User: The target is a bacterial ABM domain-containing protein.

Target sequence: MSVLVILELNANPGKGKDITDFLRDELKHTRGWDNCNTITVNANQEDPDNLVFVEDWDSKEQYEKYLAWRTEKGDIEQLVSLLSGPPSIRYFDNQGV

Starting nanobody, numbered sequentially along the chain: EVQLVESGGGVVQPGGSLRLSCAASGFTFSSYAMYWYRQAAGIERELIAAIYRSGITLYVDSVKGRFTISRDNSENTMYLQMNSLRAEDTGLYYCARDENPYNVFPSPGDLIWGQGTLVTVSS

The two are predicted to dock like this:
Amino acid sequence: MSVLVILELNANPGKGKDITDFLRDELKHTRGWDNCNTITVNANQEDPDNLVFVEDWDSKEQYEKYLAWRTEKGDIEQLVSLLSGPPSIRYFDNQGV
Amino acid sequence: EVQLVESGGGVVQPGGSLRLSCAASGFTFSSYAMYWYRQAAGIERELIAAIYRSGITLYVDSVKGRFTISRDNSENTMYLQMNSLRAEDTGLYYCARDENPYNVFPSPGDLIWGQGTLVTVSS
């Protein structure tokens, strides 16, 4: 069963673009990781520093292995340094409709 | 056994200060991001501050500039210094740790919680 991951970030003023510029190349690797099924990054129309990642992974465990890899590379610390507040993450099971 | 024990809550007047502590045991404290949540009556717990392994700190807007999260890895203790307290800061304050040391995005269902310490701000 796949899992939908909703990750919301709030970047420091003007840093939302820095995040999406960094991700432009990095998400190419993500899309090839352990059957990451889809990932999109969306900016709030009223606040371009508010970003929502909509991700579909084969399982939460595989997503967590991916996160561990990014954390060991230092990519997560780099991302966190650009945020104005704590990120939020939620996991949803596909209901087959 | 993983344990998180909050202390330092109490009654304080508006504009006052309190320092909360979260004593941790049963795990390698320095390997985890740590969080403070608070819960007002009738409301879900809300994340208010995070401190990462590197020492990077993040705050929600409602506490930014007034609250300071810190950690002392040699004492296995996290702190929350709360200044310029307001009535809306009243609530139970919880420390939390993710189950997974590599997960730095807190999800409430994945957290290990302390018992909470009560902060009451009243005139």

All structures and changes in binding here come from computation, not measurement.

The first candidate makes the substitutions Y52S and Y59R in the binder's CDR2. Tyr52 rests on target Val80, while Tyr59 only grazes target Ser84, Gly85 and Pro86. Is the pair predicted to weaken or strengthen binding?

Expert: To weaken it greatly, so the starting design remains the template on which candidates are built. No reliable pose emerges. Serine may be too small to cover target Val80, though either substitution could be responsible.

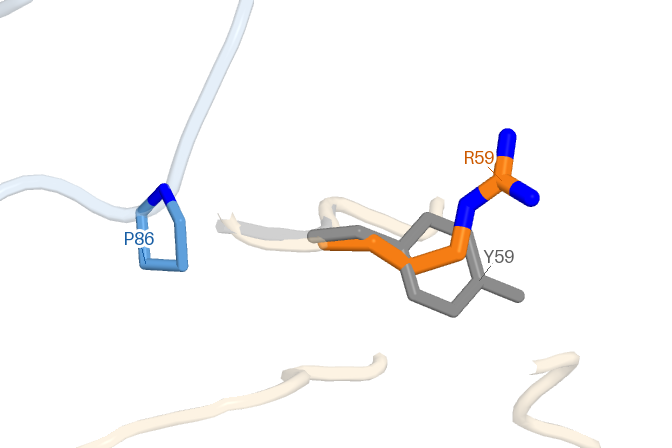
Y59R overlaid on the template's pose near target Pro86, with the old side chain gray, the new one orange and the target blue. In every panel, a dashed line is a polar contact in that particular model; some don't hold up in repeat predictions, and the text doesn't count them.

User: Ser107, in the binder's CDR3, just brushes target Ile89 and Tyr91. After S107H, how well does the nanobody bind?

Expert: Better than before, by prediction, and this becomes the template. His107 lies against both of those strand residues, so its ring probably fills space that serine leaves open.

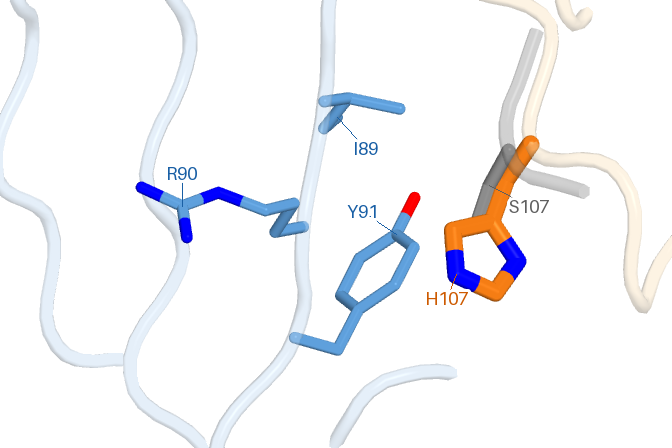
S107H beside target Ile89, Arg90 and Tyr91.

User: Binder Ser54 hydrogen-bonds to target Glu77, and Phe105 of CDR3 sits among target Leu7, Leu67, Ile76, Pro87 and Ile89. Does S54V with F105W retain, exceed or fall short of the template's predicted binding?

Expert: It falls far short, with no dependable pose. Valine lacks serine's hydrogen-bonding hydroxyl, and tryptophan may be too bulky for that hydrophobic pocket.

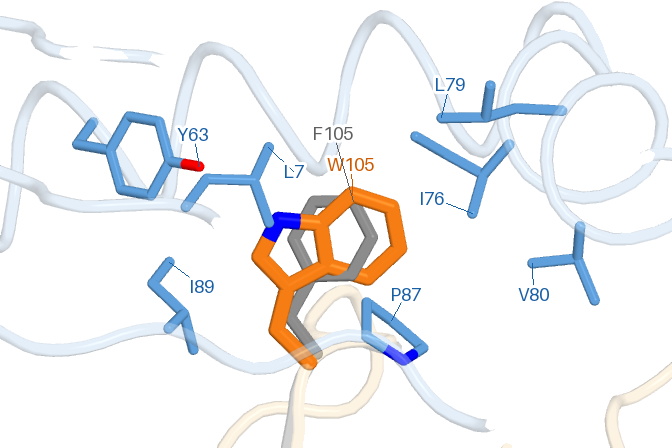
F105W among target Leu7, Tyr63, Ile76, Pro87 and Ile89.

User: Do L58E and F105L weaken or strengthen binding? Leu58 of CDR2 covers target Val80, Leu83, Gly85 and Pro86, and binder Phe105 occupies the pocket.

Expert: They are predicted to weaken it sharply, and the binder's placement is uncertain. A charge on a largely nonpolar patch and an underfilled pocket are both plausible costs.

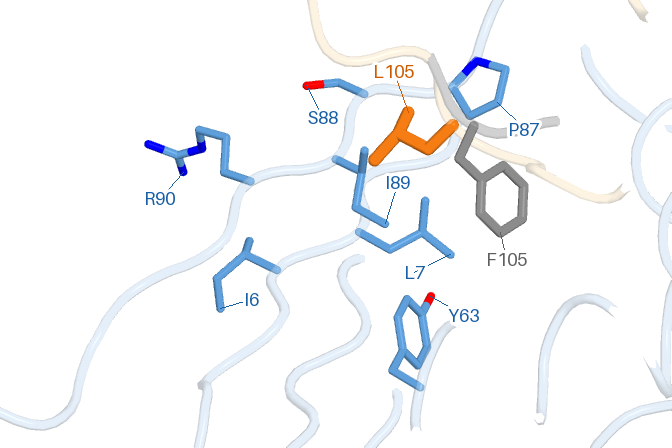
F105L overlaid on the template's pose, near target Leu7, Tyr63, Pro87 and Ile89.

User: Asp98 and Pro108 of CDR3 have no lasting contact with the target. How well does the nanobody bind after D98N and P108K?

Expert: It is expected to bind better, and both substitutions join the template. Neither new residue steadily touches the target, so contacts don't explain the gain. A shift in loop shape or charge might contribute.

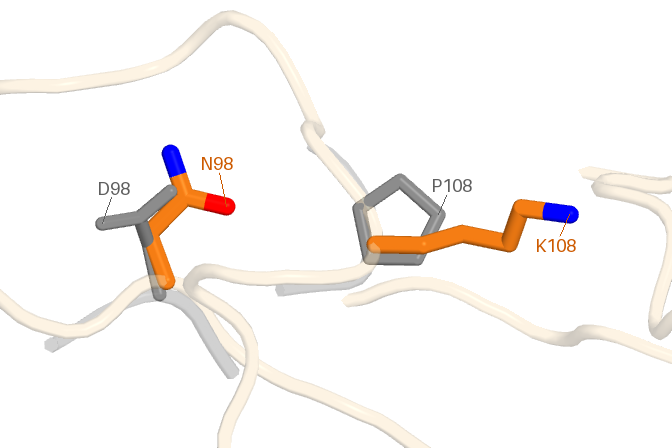
D98N and P108K, with no target residue near enough to show.

User: Binder Tyr52 leans on target Val80, and its neighbor Arg53 skims target Thr71, Glu72 and Glu77. Does Y52G with R53V match, exceed or trail the template?

Expert: It trails by a long way in predicted binding and yields no trustworthy pose. Glycine removes the ring and may loosen CDR2, but its effect can't be separated from losing the arginine near acidic target residues.

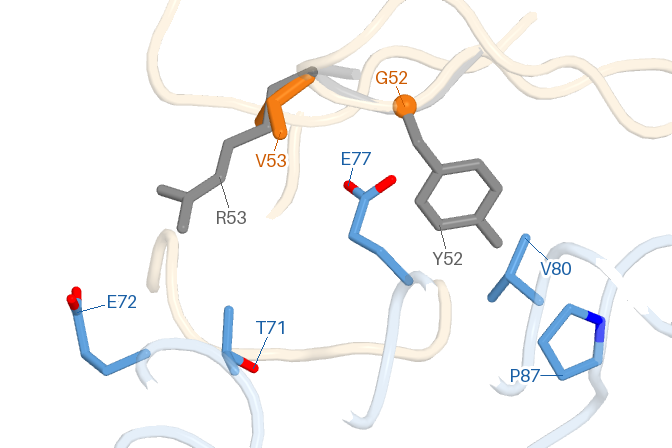
Y52G and R53V overlaid on the template's pose, near target Thr71, Glu72, Glu77 and Val80.

User: R53G and F105K replace that same lightly touching arginine and the phenylalanine in the pocket. Is binding weaker or stronger?

Expert: Much weaker, as computed, and no convincing pose is found. Burying lysine's charge among hydrophobic side chains would probably be costly, and glycine may add unhelpful flexibility.

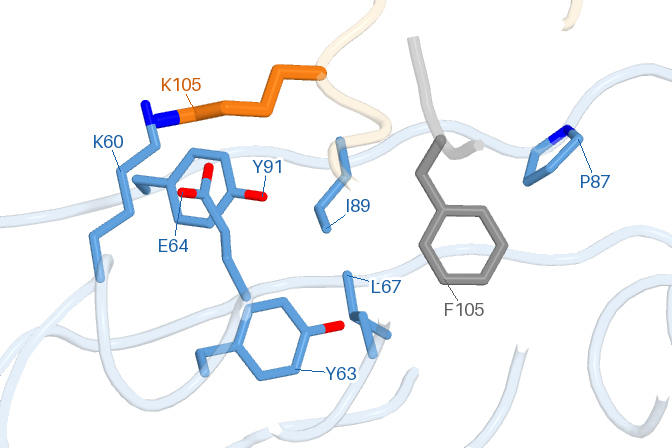
F105K overlaid on the template's pose, near target Tyr63, Glu64, Leu67 and Ile89.

User: How well does it bind after L58F and F105Y, which alter the leucine on the target's Val80 to Pro86 patch and the ring in the pocket?

Expert: Far less well, the predictions say. Binder Phe58 keeps the patch and adds target Ser84, but Tyr105 lies on target Pro86, Pro87 and Ser88 instead of filling the pocket. Binder Tyr102 gains target Leu67, while binder Val60, Lys64 and His107 lose target Pro86, Ser84 and Ile89, respectively. The pocket may reject the hydroxyl, or the larger Phe58 may shift the binder.

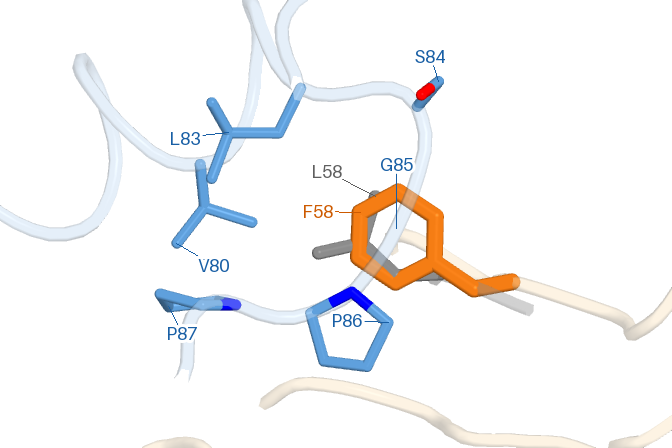
L58F against target Val80, Leu83, Ser84, Gly85 and Pro86.

User: In CDR3, Asn100 hardly reaches target Glu64, while Tyr102 lies on target Ala68 and Glu72 and makes a backbone hydrogen bond to Thr71. Does N100G with Y102W retain, exceed or fall short of the template's binding?

Expert: It roughly retains the predicted binding, and the template stays. Trp102 keeps target Ala68 and the backbone bond, trading Glu72 for Glu64. Gly100 makes no stable contact, and binder Glu99 comes near the like-charged target Glu64. Gains and losses may cancel.

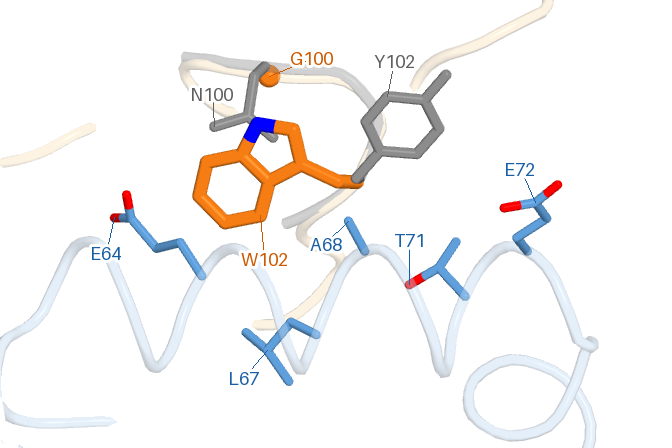
N100G and Y102W along target Glu64, Ala68, Thr71 and Glu72.

User: Binder His107 contacts target Ile89 and Tyr91, whereas Lys108 has no steady partner. Do H107S and K108I weaken or strengthen binding?

Expert: They weaken it in the prediction. Ser107 again scarcely meets the strand, which fits the earlier benefit of histidine, although losing the lysine may also matter.

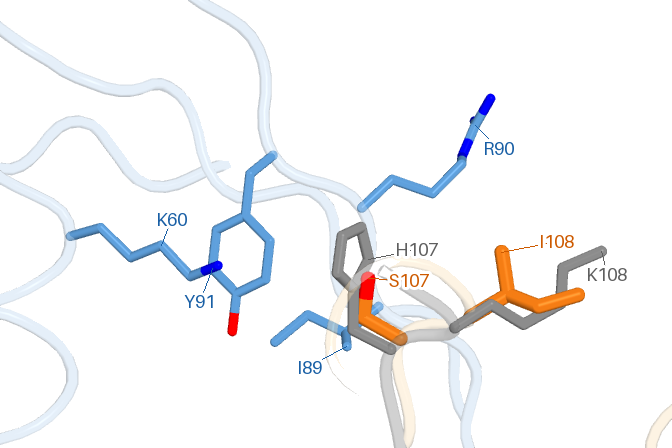
H107S and K108I near target Lys60, Ile89, Arg90 and Tyr91.

User: With binder Leu58 on the target's Val80 to Pro86 patch and His107 on its strand, how does binding fare after L58N and H107P?

Expert: It is predicted to be far poorer. Asn58 keeps only target Gly85 and Pro86, and Pro107 only Tyr91. Binder Phe105 also exchanges target Leu67 for Val80. Thinner packing at both sites is a likely cause.

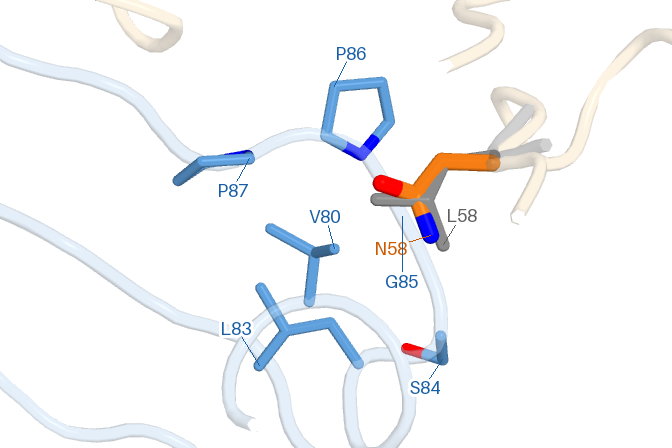
L58N beside target Val80, Leu83, Gly85 and Pro86.

User: At those same positions, does L58Q with H107P keep, surpass or fall below the template's binding?

Expert: It falls far below in the computed comparison. Gln58 hydrogen-bonds to the target backbone at Val80 and Gly85 and rests on Gly85 and Pro86. Pro107 again touches only target Tyr91, and binder Val60 leaves target Pro86. The shared proline is a suspect, since it removes the imidazole and constrains the backbone, but it isn't isolated.

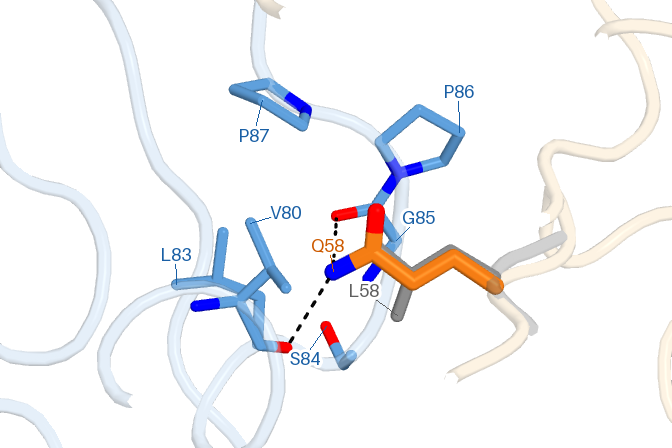
L58Q beside target Val80, Leu83, Gly85 and Pro86.

User: Now L58Q, replacing the leucine on that patch, comes with V104P, replacing a CDR3 valine that touches target Ile76. Weaker or stronger?

Expert: Stronger, by prediction, and both substitutions enter the template. Gln58 again bonds to the backbone of target Val80 and Gly85, and Pro104 keeps target Ile76. Binder Asn100 gains a hydrogen bond to target Glu64, while binder Asn103 gains one to Tyr91 and settles against Leu67. Proline here may hold CDR3 in a favorable shape, though neither substitution earns sole credit. The result also points toward H107P as the previous candidate's problem.

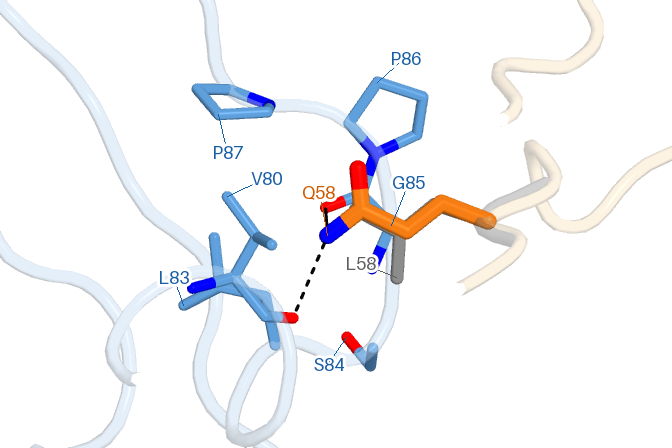
L58Q with target Val80 and the loop from Leu83 to Pro87.

User: How well does it bind after Y102W alone? Binder Tyr102 still lies on target Ala68 and Glu72, with its backbone bond to Thr71.

Expert: Less well, as modelled. Trp102 keeps that bond and contacts target Glu64, Ala68 and Thr71. However, binder Asn100 and Asn103 lose their hydrogen bonds to Glu64, and binder Val60 loses target Pro86. The larger ring may disturb this template's polar network, which could explain why it is tolerated earlier alongside Gly100.

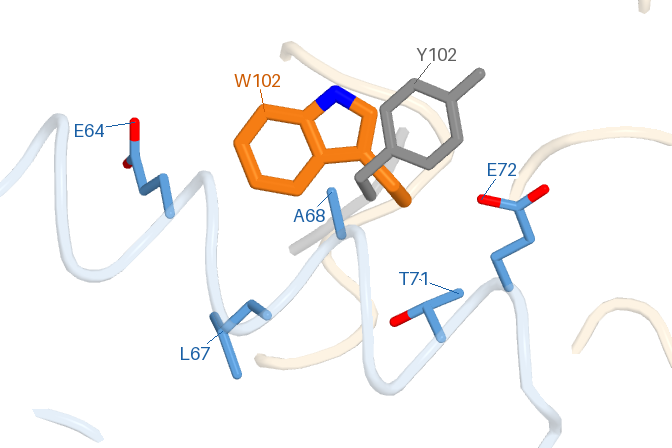
Y102W along target Glu64, Leu67, Ala68, Thr71 and Glu72.

User: Y52I and Y102N replace the tyrosine on target Val80 and the one on target Ala68 and Glu72. Does this candidate retain, exceed or fall short of the template's binding?

Expert: It is predicted to fall short. Ile52 touches target Glu77 and Val80, but Asn102 keeps only Ala68. Despite some new packing nearby, binder Arg53 and Gln58 lose hydrogen bonds to target Glu77 and Val80, and Phe105 loses target Ile76. Reduced coverage of the helix may be part of the cost.

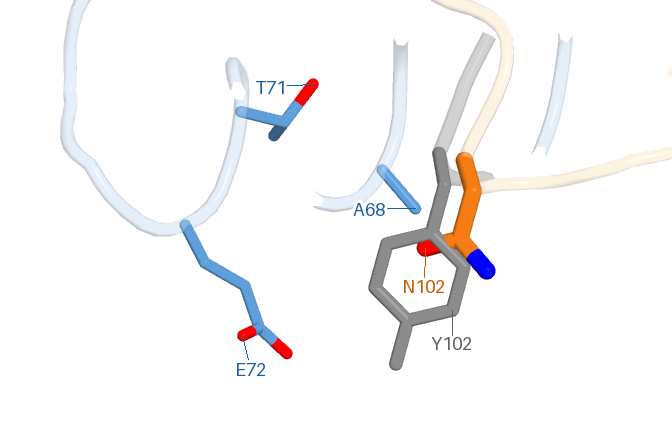
Y102N near target Ala68, Thr71 and Glu72.

User: Ile56 of CDR2 sits against target Glu77, Val80 and Ser81, and binder His107 now rests on target Tyr91. Do I56V and H107P weaken or strengthen binding?

Expert: They weaken predicted binding severely. Val56 loses target Glu77, Pro107 keeps Tyr91, and binder Phe105 loses target Leu67. These modest changes hardly account for so large a drop, though proline may be distorting CDR3.

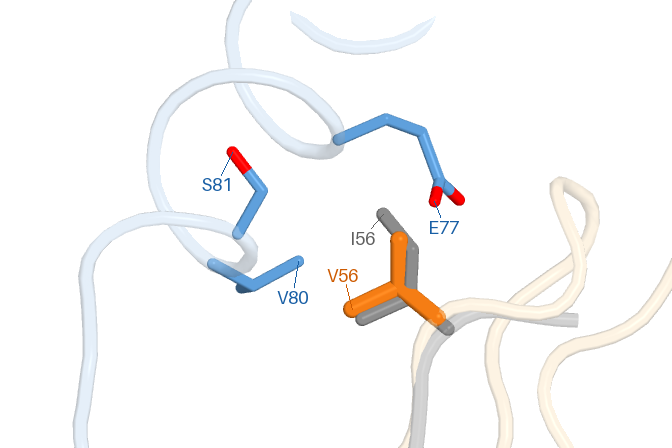
I56V against target Glu77, Val80 and Ser81.

User: Binder Arg53 makes a backbone hydrogen bond to target Glu77, and Phe105 fills the pocket. How good is binding after R53T and F105L?

Expert: It is expected to be worse. Thr53 keeps that bond and adds another to Glu77, and binder Pro104 gains target Thr71. But Leu105 misses target Leu7 and Ile76, and binder Asn100 and Asn103 lose their bonds to target Glu64 and Tyr91, respectively. Leucine probably reaches too little of the pocket.

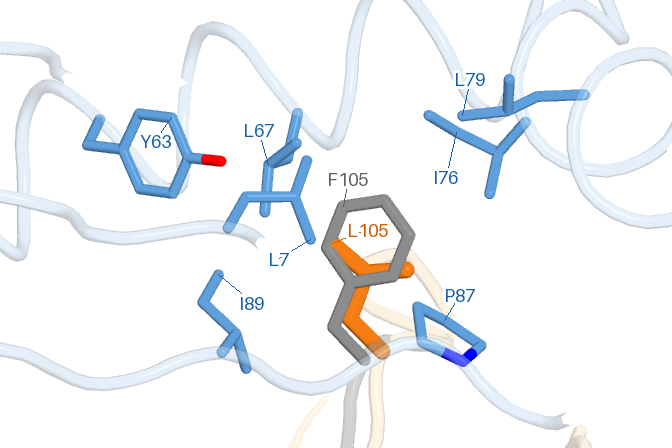
F105L among target Leu7, Leu67, Ile76, Pro87 and Ile89.

User: Binder Gln58 bonds to the target backbone at Val80 and Gly85, and Tyr59 grazes the target's Ser84 to Pro86 stretch. Does Q58M with Y59S match, exceed or trail the template?

Expert: Its predicted binding trails far behind. Met58 contacts target Leu83, Gly85 and Pro86 without glutamine's hydrogen bonds, Ser59 remains marginal, and binder Arg53 loses its bond to target Glu77. The lost bonds may matter, and Tyr59 may help support CDR2.

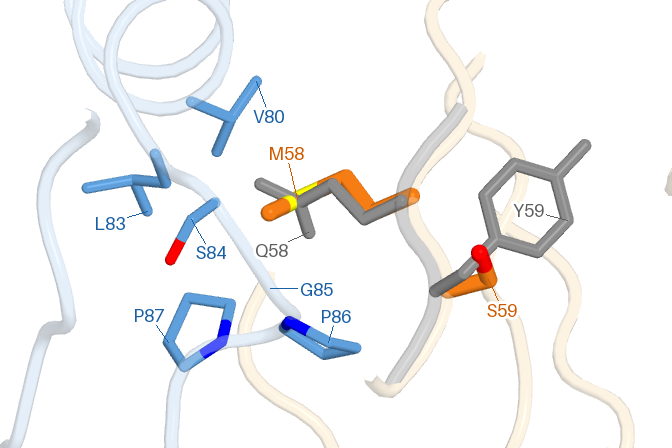
Q58M and Y59S near target Val80, Leu83, Ser84, Gly85 and Pro86.

User: Which design is best overall?

Expert: The template carrying L58Q, D98N, V104P, S107H and P108K, which is predicted to bind far better than the start and has a confidently modelled interface.

Final sequence: EVQLVESGGGVVQPGGSLRLSCAASGFTFSSYAMYWYRQAAGIERELIAAIYRSGITQYVDSVKGRFTISRDNSENTMYLQMNSLRAEDTGLYYCARNENPYNPFPHKGDLIWGQGTLVTVSS

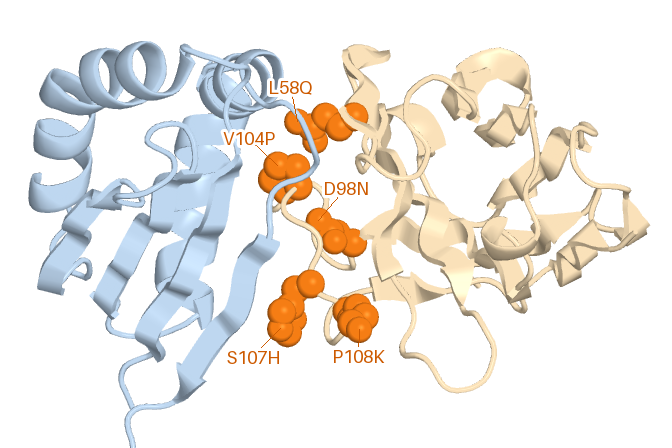
The whole final complex, with the target pale blue, the binder pale orange and side chains that differ from the start as orange spheres.

User: What does this target want from a binder?

Expert: In CDR3, the predictions favor Phe105 in the hydrophobic pocket of target Leu7, Leu67, Ile76, Pro87 and Ile89. Around it they favor His107 against target Tyr91, Tyr102 along the helix, and Pro104 on target Ile76, with binder Asn100 and Asn103 hydrogen-bonding to target Glu64. Only histidine's benefit is shown in isolation, and binder Asn98 and Lys108 help as a pair without steady contact.

In CDR2, they favor sizeable side chains, Tyr52 and Ile56, over target Val80, and hydrogen bonds from Ser54 and the Arg53 backbone to target Glu77. Position 58 accommodates leucine for packing or, in the best design, glutamine that bonds to the target backbone.

They disfavor tryptophan at binder position 102 once the polar network is in place. Every candidate that replaces Phe105, Tyr52 or Tyr59, or puts proline at 107, also fares worse, although each carries a second substitution that may share the blame.